# Editing a minibinder against a Gimesia cupin domain protein

The surface covered by the binder on its target, a cupin domain protein from Gimesia, consisted mainly of β-strands bordered by short loops. The binder had 68 residues. All structures and binding effects were computed, not measured, and may be mistaken.

Target sequence: MDKEPQPLSDASHLYEVERTQFHAQRPGFRIIELQISPTQSVPWHYHNHIQDTFYVIEGALKIYVQDPEEEITLAAGETFSVRPRRPHLVTNAGTTSTTFLVLQGIGEYDFVPLNEHGQ

Starting binder sequence: MIVRDEINLSGLNLVLEFDEETGRYPGFSAYVDGKRYEKRIDPSDDLSDDDRVDAILQFLIDFLKANR

Modelled complex:
């Protein structure tokens, strides 16, 4: 299959997390709390219109980003933002569950899945 | 019409205001240890939608870091 990836409006079927909680969900703006185990991740993807901002509540995140390549580790209280169209992979950097916020917006939400190499 | 989302995060009570008529977030308020804080995101600024998102997100992040 040599086709460009298709944007999705709902990505909840593509990965598993321990817990999801929406704190705000308005046109063009979402605040989501996620909890992931040490083996769970949000797989490689990008968004066409929205920026993701991550804020760690408890635990630690390791975020891999492309265009350009970066590797970011976030401890509790730290943040990192991913601008639109930058591929990224969000993983748990620790040995216990990590709880974090994803602040998303403004713009139409989409999720463009990528392969295991971010392509 | 202004609608309000209440968000409870580890002892912080946040209220995010949303104006359904303009599609903008004119305000943000919070209670921390019984004290009330209020911040307005100025809707009259000549900002692109992306710049408004960045301003809202940066304000919320700064508030969360300061009041964690």
């Amino acid at each position: 299959m040599d086709k460009e990836p298709q944007p999705l409006s709902d990505a909840s079927h593509l990965y598993e997390v321990e817990r999801t909680q929406f704190h705000a969900q308005r046109p063009g703006f979402r605040i989501i709390e996620l909890q992931i185990s040490p083996t769970q991740s949000v797989p490689w993807h990008y968004h066409n219109h929205i920026q993701d901002t991550f804020y760690v509540i408890e635990g630690a995140l390791k975020i891999y980003v492309q265009d350009p390549e970066e590797e970011i580790t976030l401890a509790a209280g730290e943040t990192f933002s991913v601008r639109p169209r930058r591929p990224h992979l969000v993983t748990n950097a620790g040995t216990t569950s990590t709880t974090f916020l994803v602040l998303q917006g403004i713009g139409e939400y989409d999720f463009v899945p990528l392969n295991e190499h971010g392509q | 019409m202004i609608v309000r989302d209440e968000i409870n995060l580890s002892g912080l009570n946040l209220v995010l205001e949303f104006d359904e008529e303009t599609g903008r977030y004119p305000g943000f308020s919070a209670y921390v240890d019984g004290k009330r804080y209020e911040k307005r995101i100025d809707p009259s600024d000549d900002l692109s939608d992306d710049d408004r998102v960045d301003a809202i997100l940066q304000f919320l992040i700064d508030f969360l870091k300061a009041n964690r």

Each step edited the parent sequence, meaning the best design so far, and was compared with it. Residues belong to the binder unless assigned to the target.

## Step 1: phenylalanine 18 to isoleucine, aspartate 50 to glutamate, isoleucine 56 to leucine, leucine 57 to valine

Phe18 lay in the second strand and the others in the helix, but the starting binder could not be reliably placed on the target. With these edits, it was expected to bind about as tightly. Its placement remained uncertain, and the parent sequence was kept.

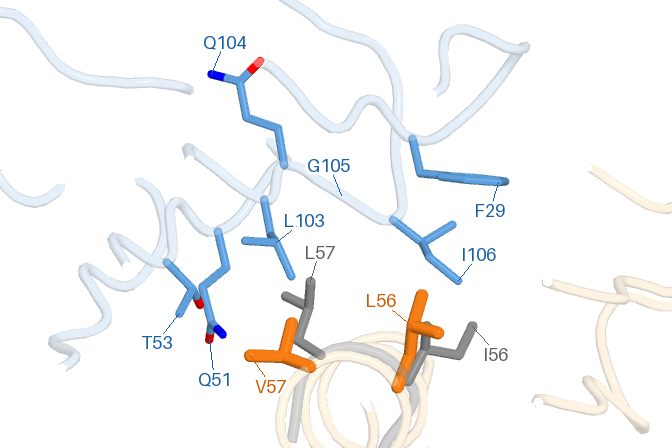
Leucine 57 to valine and isoleucine 56 to leucine near target Phe29 and Leu103, with old side chains gray, new ones orange and target residues blue. Only one of the repeated predictions is pictured each time, with dashes for its possible hydrogen bonds; the description keeps to bonds found in a majority of the models.

## Step 2: valine 53 to alanine

Val53, in the helix, had no assignable contacts. If this edit was made, the binder was predicted to bind better. A definite pose emerged, with Ala53 against target Ile106. Alanine is smaller and favors helices, so it may have let the helix settle against the target. This variant became the parent sequence.

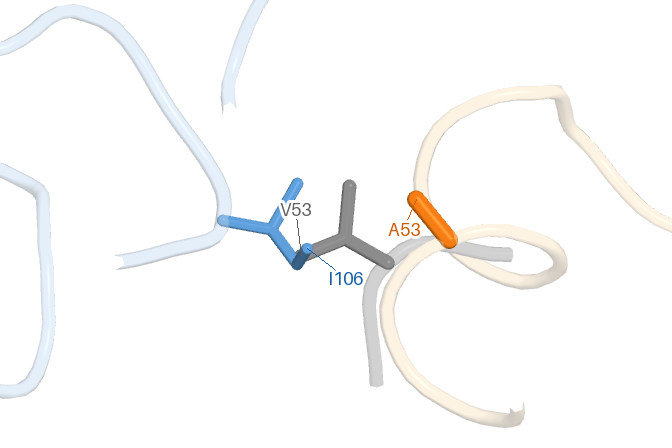
Valine 53 to alanine beside target Ile106.

## Step 3: isoleucine 7 to valine, leucine 9 to phenylalanine, tyrosine 25 to arginine, aspartate 54 to glutamate

In the first strand, Ile7 touched target His23 and Leu9 target Leu101. Loop residue Tyr25 lay against target Arg26 and Phe29 and hydrogen-bonded to the target's Pro27 backbone, while Asp54 met target Ile106. These edits greatly weakened the modelled interaction. No reliable pose survived, perhaps because of crowding at position 9 or loss of the ring at 25, and the edits were dropped.

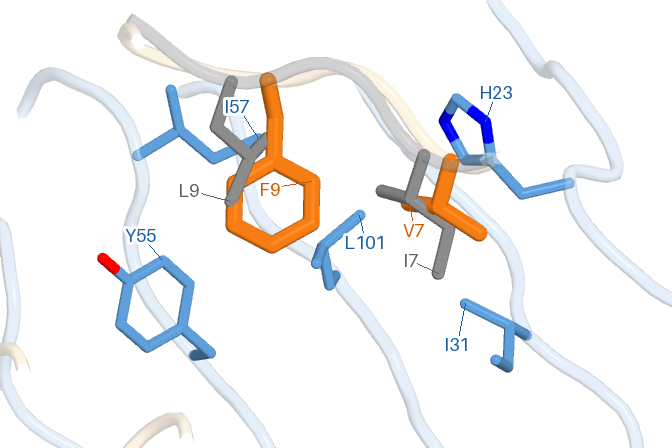
Leucine 9 to phenylalanine and isoleucine 7 to valine near target His23, Ile31 and Leu101.

## Step 4: phenylalanine 18 to aspartate, leucine 60 to methionine, arginine 68 to tryptophan

Phe18 rested on target Arg26 and Pro27, helical Leu60 on target Leu103, and terminal Arg68 on target Gly77. Adding these edits was expected to make binding weaker. The pose became uncertain and the variant was discarded. Trading a packed ring for a small charged group was one plausible cause.

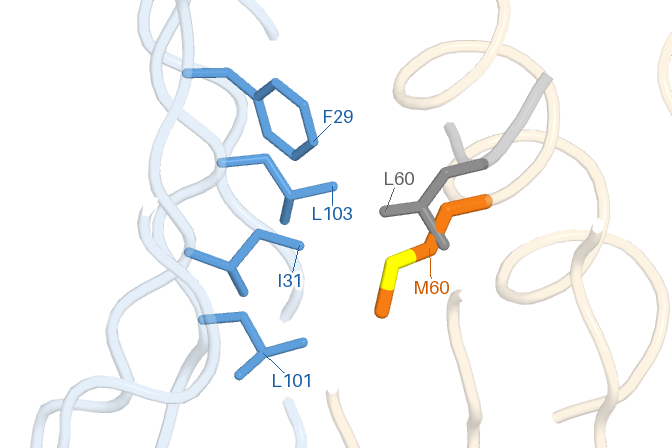
Leucine 60 to methionine near target Phe29, Ile31 and Leu103.

## Step 5: valine 3 to glutamine, aspartate 50 to leucine, leucine 64 to tyrosine

Val3, in the first strand, grazed target Arg26. In the helix, Asp50 touched target Ile106, and Leu64 target Tyr55 and Leu103. For this variant, predicted binding decreased sharply relative to the parent sequence, which was retained. The binder had no settled position, possibly because tyrosine fitted poorly into the space leucine had filled.

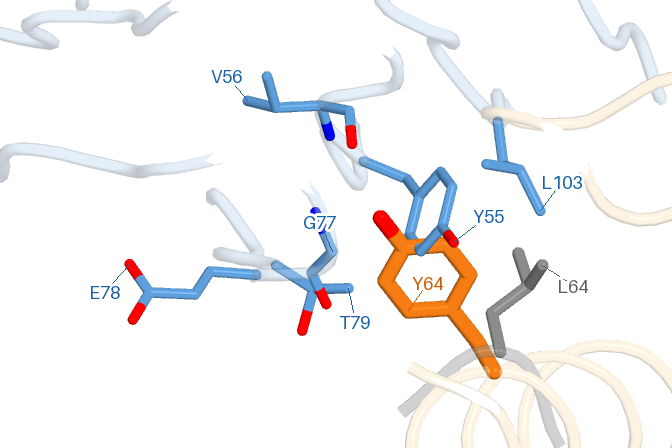
Leucine 64 to tyrosine near target Tyr55, Thr79 and Leu103.

## Step 6: aspartate 54 to valine

Asp54 sat against target Ile106. With the edit in place, predicted affinity worsened. Val54 still touched that residue and Val3 gained contact with target Arg26, so the contacts did not explain the decline. Valine's low helix preference may have contributed. The edit was dropped.

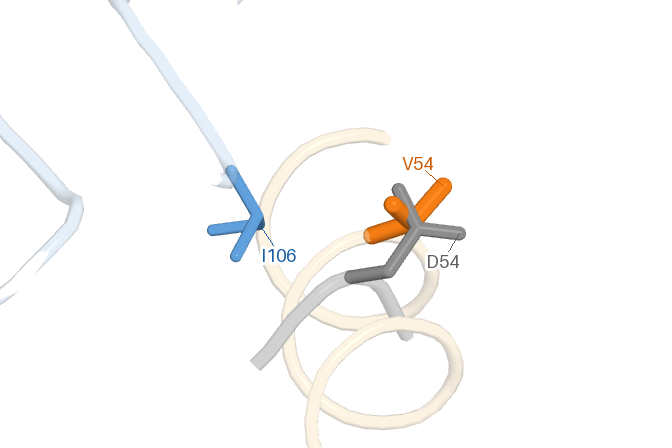
Aspartate 54 to valine beside target Ile106.

## Step 7: tyrosine 25 to alanine, aspartate 54 to histidine, leucine 60 to isoleucine, leucine 64 to valine

Tyr25 covered target Arg26 and Phe29, Asp54 met target Ile106, and both leucines touched target Leu103. With these edits, the binder was expected to bind far less tightly. It could no longer be placed, and the parent sequence stood. Removing a ring and reshaping two leucines probably cost nonpolar packing.

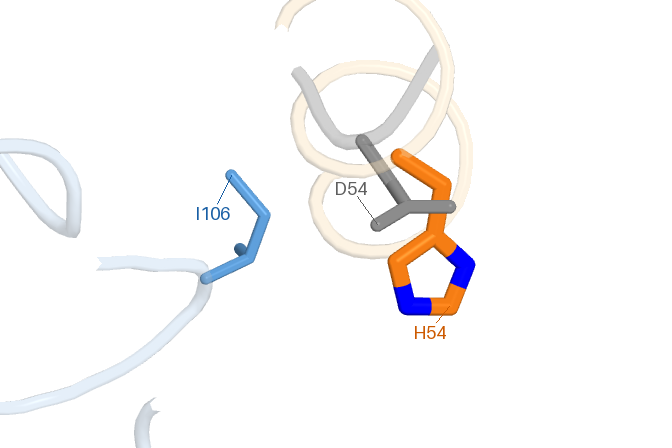
Aspartate 54 to histidine beside target Ile106.

## Step 8: leucine 57 to histidine, lysine 65 to glutamine

Both sites were helical, with Leu57 against target Phe29, Leu103, Gly105 and Ile106, and Lys65 against target Thr79. If both edits were made, the binder was predicted to bind better. His57 still touched target Leu103 and formed hydrogen bonds to target Gln51, Thr53 and the Gly105 backbone. Gln65 bonded to the target's Gly77 backbone. Satisfying polar groups beside the nonpolar patch probably helped, and both edits were carried forward.

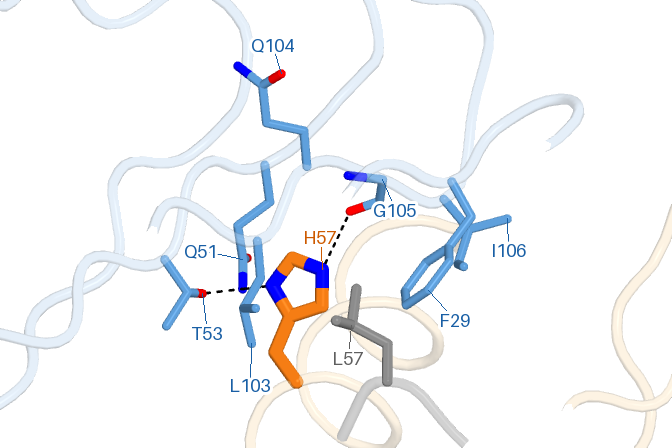
Leucine 57 to histidine near target Gln51, Thr53, Leu103 and Gly105.

## Step 9: tyrosine 25 to tryptophan, alanine 53 to glycine, leucine 64 to valine

Tyr25 lay against target Pro27, Phe29 and Ile106, Ala53 brushed target Ile106 and its surroundings, and Leu64 touched target Tyr55. These edits severely weakened the computed interaction and were rejected. No dependable pose remained. Tryptophan may have been too bulky, glycine may have loosened the helix, or valine may have fallen short.

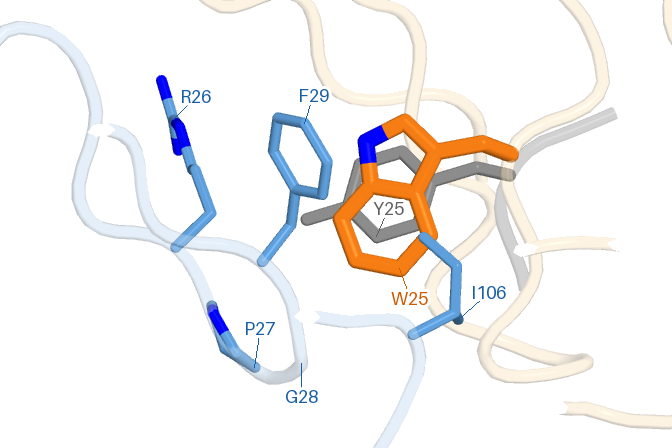
Tyrosine 25 to tryptophan near target Pro27, Phe29 and Ile106.

## Step 10: isoleucine 7 to methionine, serine 10 to alanine, tyrosine 25 to phenylalanine, aspartate 50 to glutamate

Ile7 touched target Ala24, and loop residue Ser10 had no steady partner. Tyr25 bonded to the target's Pro27 backbone, and the Asp50 backbone to target Arg83. Adding these edits was expected to make binding tighter. Met7 reached target His23, Ala10 met target Ile57, and Phe25 stayed on target Phe29, while Glu50 only grazed target Arg83. New packing may have outweighed the lost hydrogen bonds. All four edits entered the parent sequence.

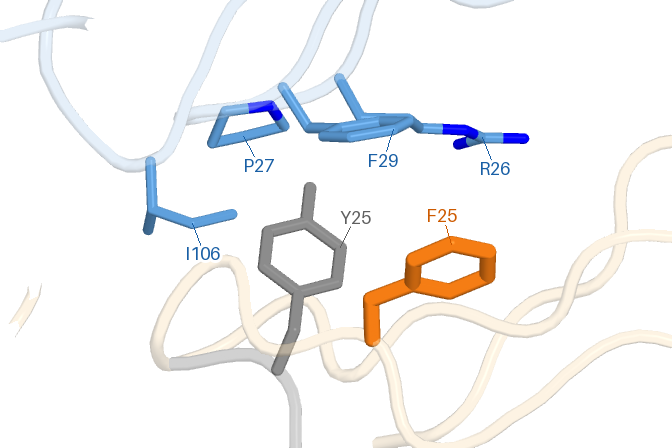
Tyrosine 25 to phenylalanine near target Pro27 and Phe29.

## Step 11: arginine 4 to lysine, phenylalanine 18 to methionine, glutamate 20 to alanine, histidine 57 to tyrosine

Arg4, in the first strand, had no steady contact. Phe18 rested on target Arg26, which loop residue Glu20 brushed, and His57 bonded to target Gln51 and Thr53. For this variant, predicted binding fell far below that of the parent sequence, which was kept. Tyr57 bonded to the target's Gln104 backbone instead, and Asp54 lost its hydrogen bond to target Gln51 and salt bridge to target Arg83. The larger ring may have disturbed this polar corner.

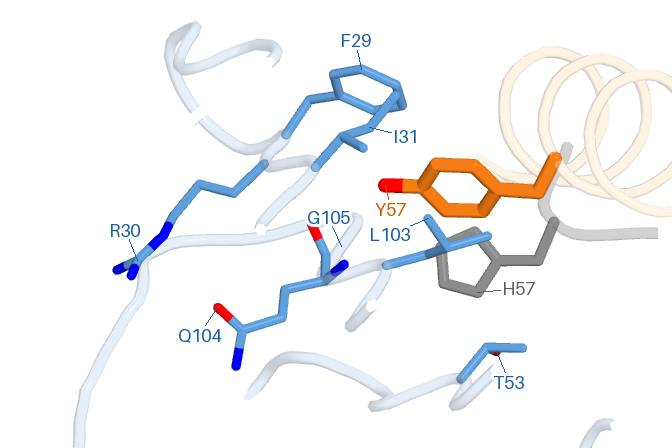
Histidine 57 to tyrosine near target Phe29, Thr53, Leu103 and Gln104.

## Step 12: asparagine 8 to proline, leucine 9 to tyrosine, leucine 64 to isoleucine, arginine 68 to glutamate

Asn8 skimmed target His23, and Leu9 nestled among target His23, Ile31 and Leu101. Leu64 touched target Tyr55, and Arg68 target Gly77. With the edits in place, predicted affinity worsened greatly, and they were discarded. The pose was no longer defined. Proline can disrupt a strand, and an aromatic ring at position 9 may again have been too large.

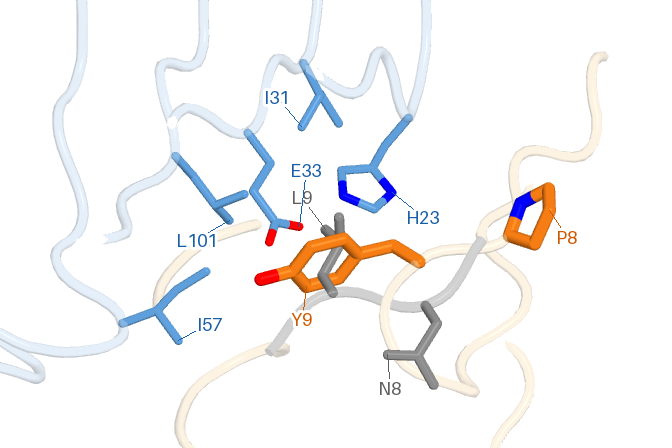
Leucine 9 to tyrosine and asparagine 8 to proline near target His23, Ile31 and Leu101.

## Step 13: glutamate 20 to arginine, glutamate 50 to aspartate, arginine 52 to glutamate, glutamine 65 to glutamate

Glu20, Glu50 and helical Arg52 lightly touched target Arg26, Arg83 and Ile106, respectively, while Gln65 bonded to the target's Gly77 backbone. With these edits, the binder was expected to bind much less tightly. Glu65 met target Tyr55 but lacked the bond, probably because a carboxylate cannot donate to a carbonyl. Met7 and Leu9 also lost target His23 and Leu101, respectively. The parent sequence stood.

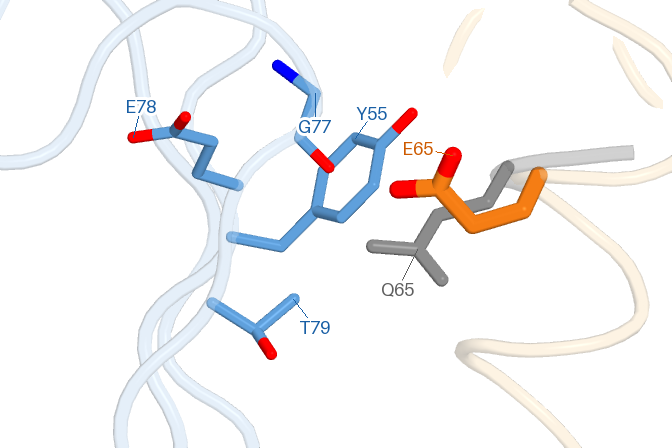
Glutamine 65 to glutamate near target Tyr55 and Gly77.

## Step 14: leucine 9 to isoleucine, aspartate 54 to leucine, isoleucine 56 to valine

Leu9 touched target His23, Ile31 and Leu101. Asp54 paired with target Gln51 and Arg83, and Ile56 lay on target Phe29 and Ile106. If these edits were made, the binder was predicted to bind far better, and they were carried forward.

Ile9 kept target His23 and Leu101, Val56 kept target Phe29, and Leu54 made only glancing contact. Ala53 and His57 gained target Phe29, although His57 lost its bond to target Gln51. The contacts did not fully explain the gain, but the helix may have seated more closely. Leucine also suits a helix better than the valine tried at position 54.

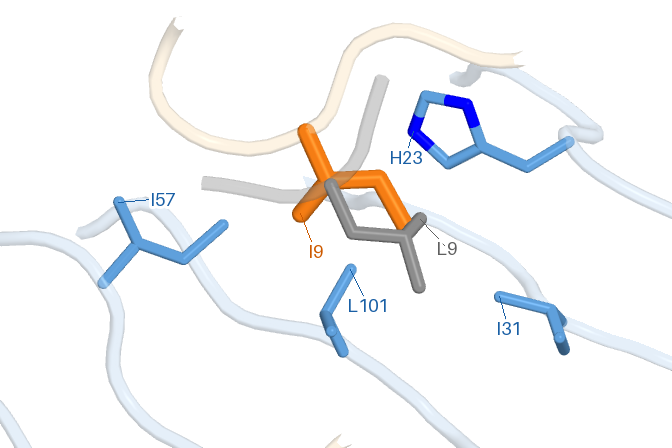
Leucine 9 to isoleucine near target His23, Ile31 and Leu101.

## Step 15: alanine 10 to leucine, phenylalanine 25 to tyrosine

Ala10 brushed target Ile57, and Phe25 lay on target Arg26 and Phe29. This pair greatly weakened the modelled interaction and was dropped. Leu10 pressed against target Ile57 and Tyr25 regained the bond to the target's Pro27 backbone, but Leu60 lost target Ile31. Either larger side chain may have shifted the binder.

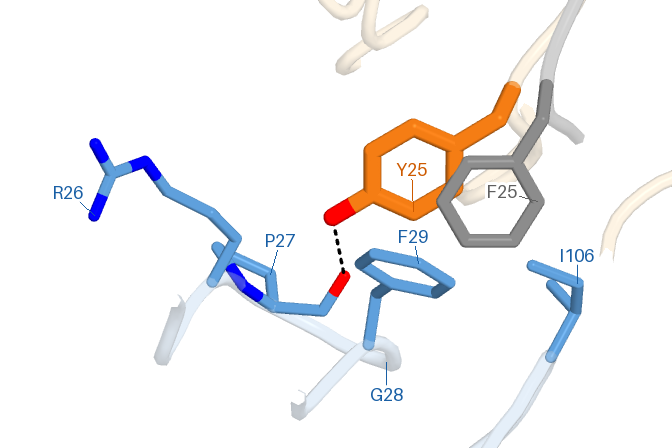
Phenylalanine 25 to tyrosine near target Arg26, Pro27 and Phe29.

## Step 16: arginine 4 to lysine, asparagine 8 to arginine

Arg4 had no steady partner, and Asn8 skimmed target His23. Adding these edits was expected to leave binding about the same. Lys4 stayed free and Arg8 only grazed target His23 and Glu33, suggesting that both positions were peripheral. The parent sequence was kept.

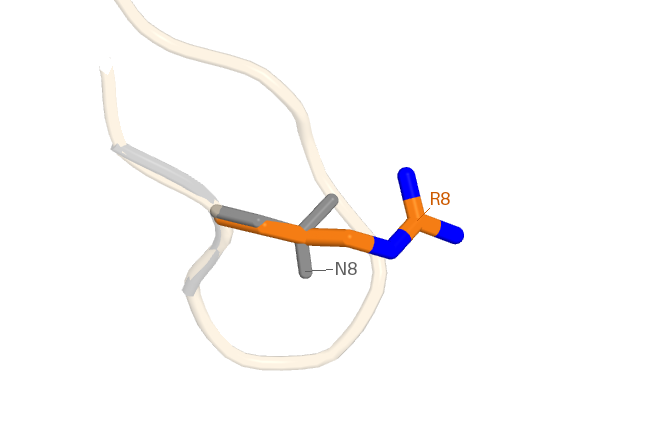
Asparagine 8 to arginine, with no target residue close enough to be drawn.

## The resulting design

The best design came from step 14 and included the edits of steps 2, 8 and 10. It had a well-defined modelled interface and was predicted to bind far better than the starting binder.

Final binder sequence: MIVRDEMNIAGLNLVLEFDEETGRFPGFSAYVDGKRYEKRIDPSDDLSDEDRALAVHQFLIDFLQANR

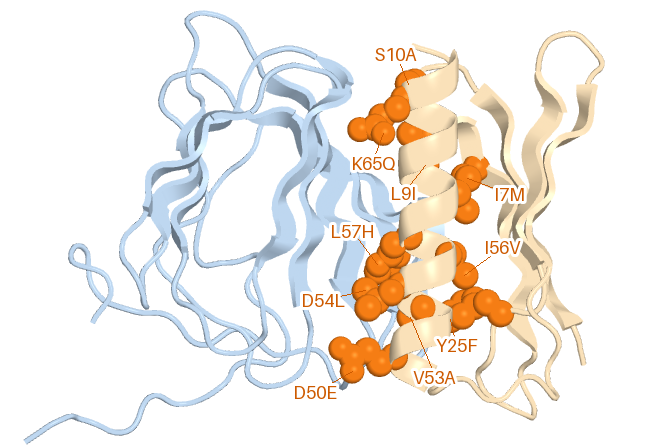
The final complex, with the target pale blue, the binder pale orange and side chains differing from the start as orange spheres.

## What the predictions favored

The predictions favored compact, largely nonpolar cover of the target's strands. Leu16, Phe25, Ala53, Val56 and His57 surrounded target Phe29, while His57, Leu60 and Ile61 covered target Leu103 and Leu64 met target Tyr55. Met7 and Ile9 lay on target His23, with Ile9 also reaching target Leu101. At the edges, target Arg26 took packing from Phe18 and Phe25 and a salt bridge from Asp5, and the target's Gly77 backbone bonded to Gln65.

The preferred side chains were aliphatic at 9, phenylalanine at 25, alanine at 53, histidine at 57, leucine at 60 and 64, and a hydrogen-bond donor at 65. The predictions argued against valine at 53 or 54 and, less directly, against aromatic rings at 9, tyrosine at 57, glutamate at 65 and the replacements tried for Leu64. Only the edits of steps 2 and 6 were made singly, so the other preferences were inferred from combinations.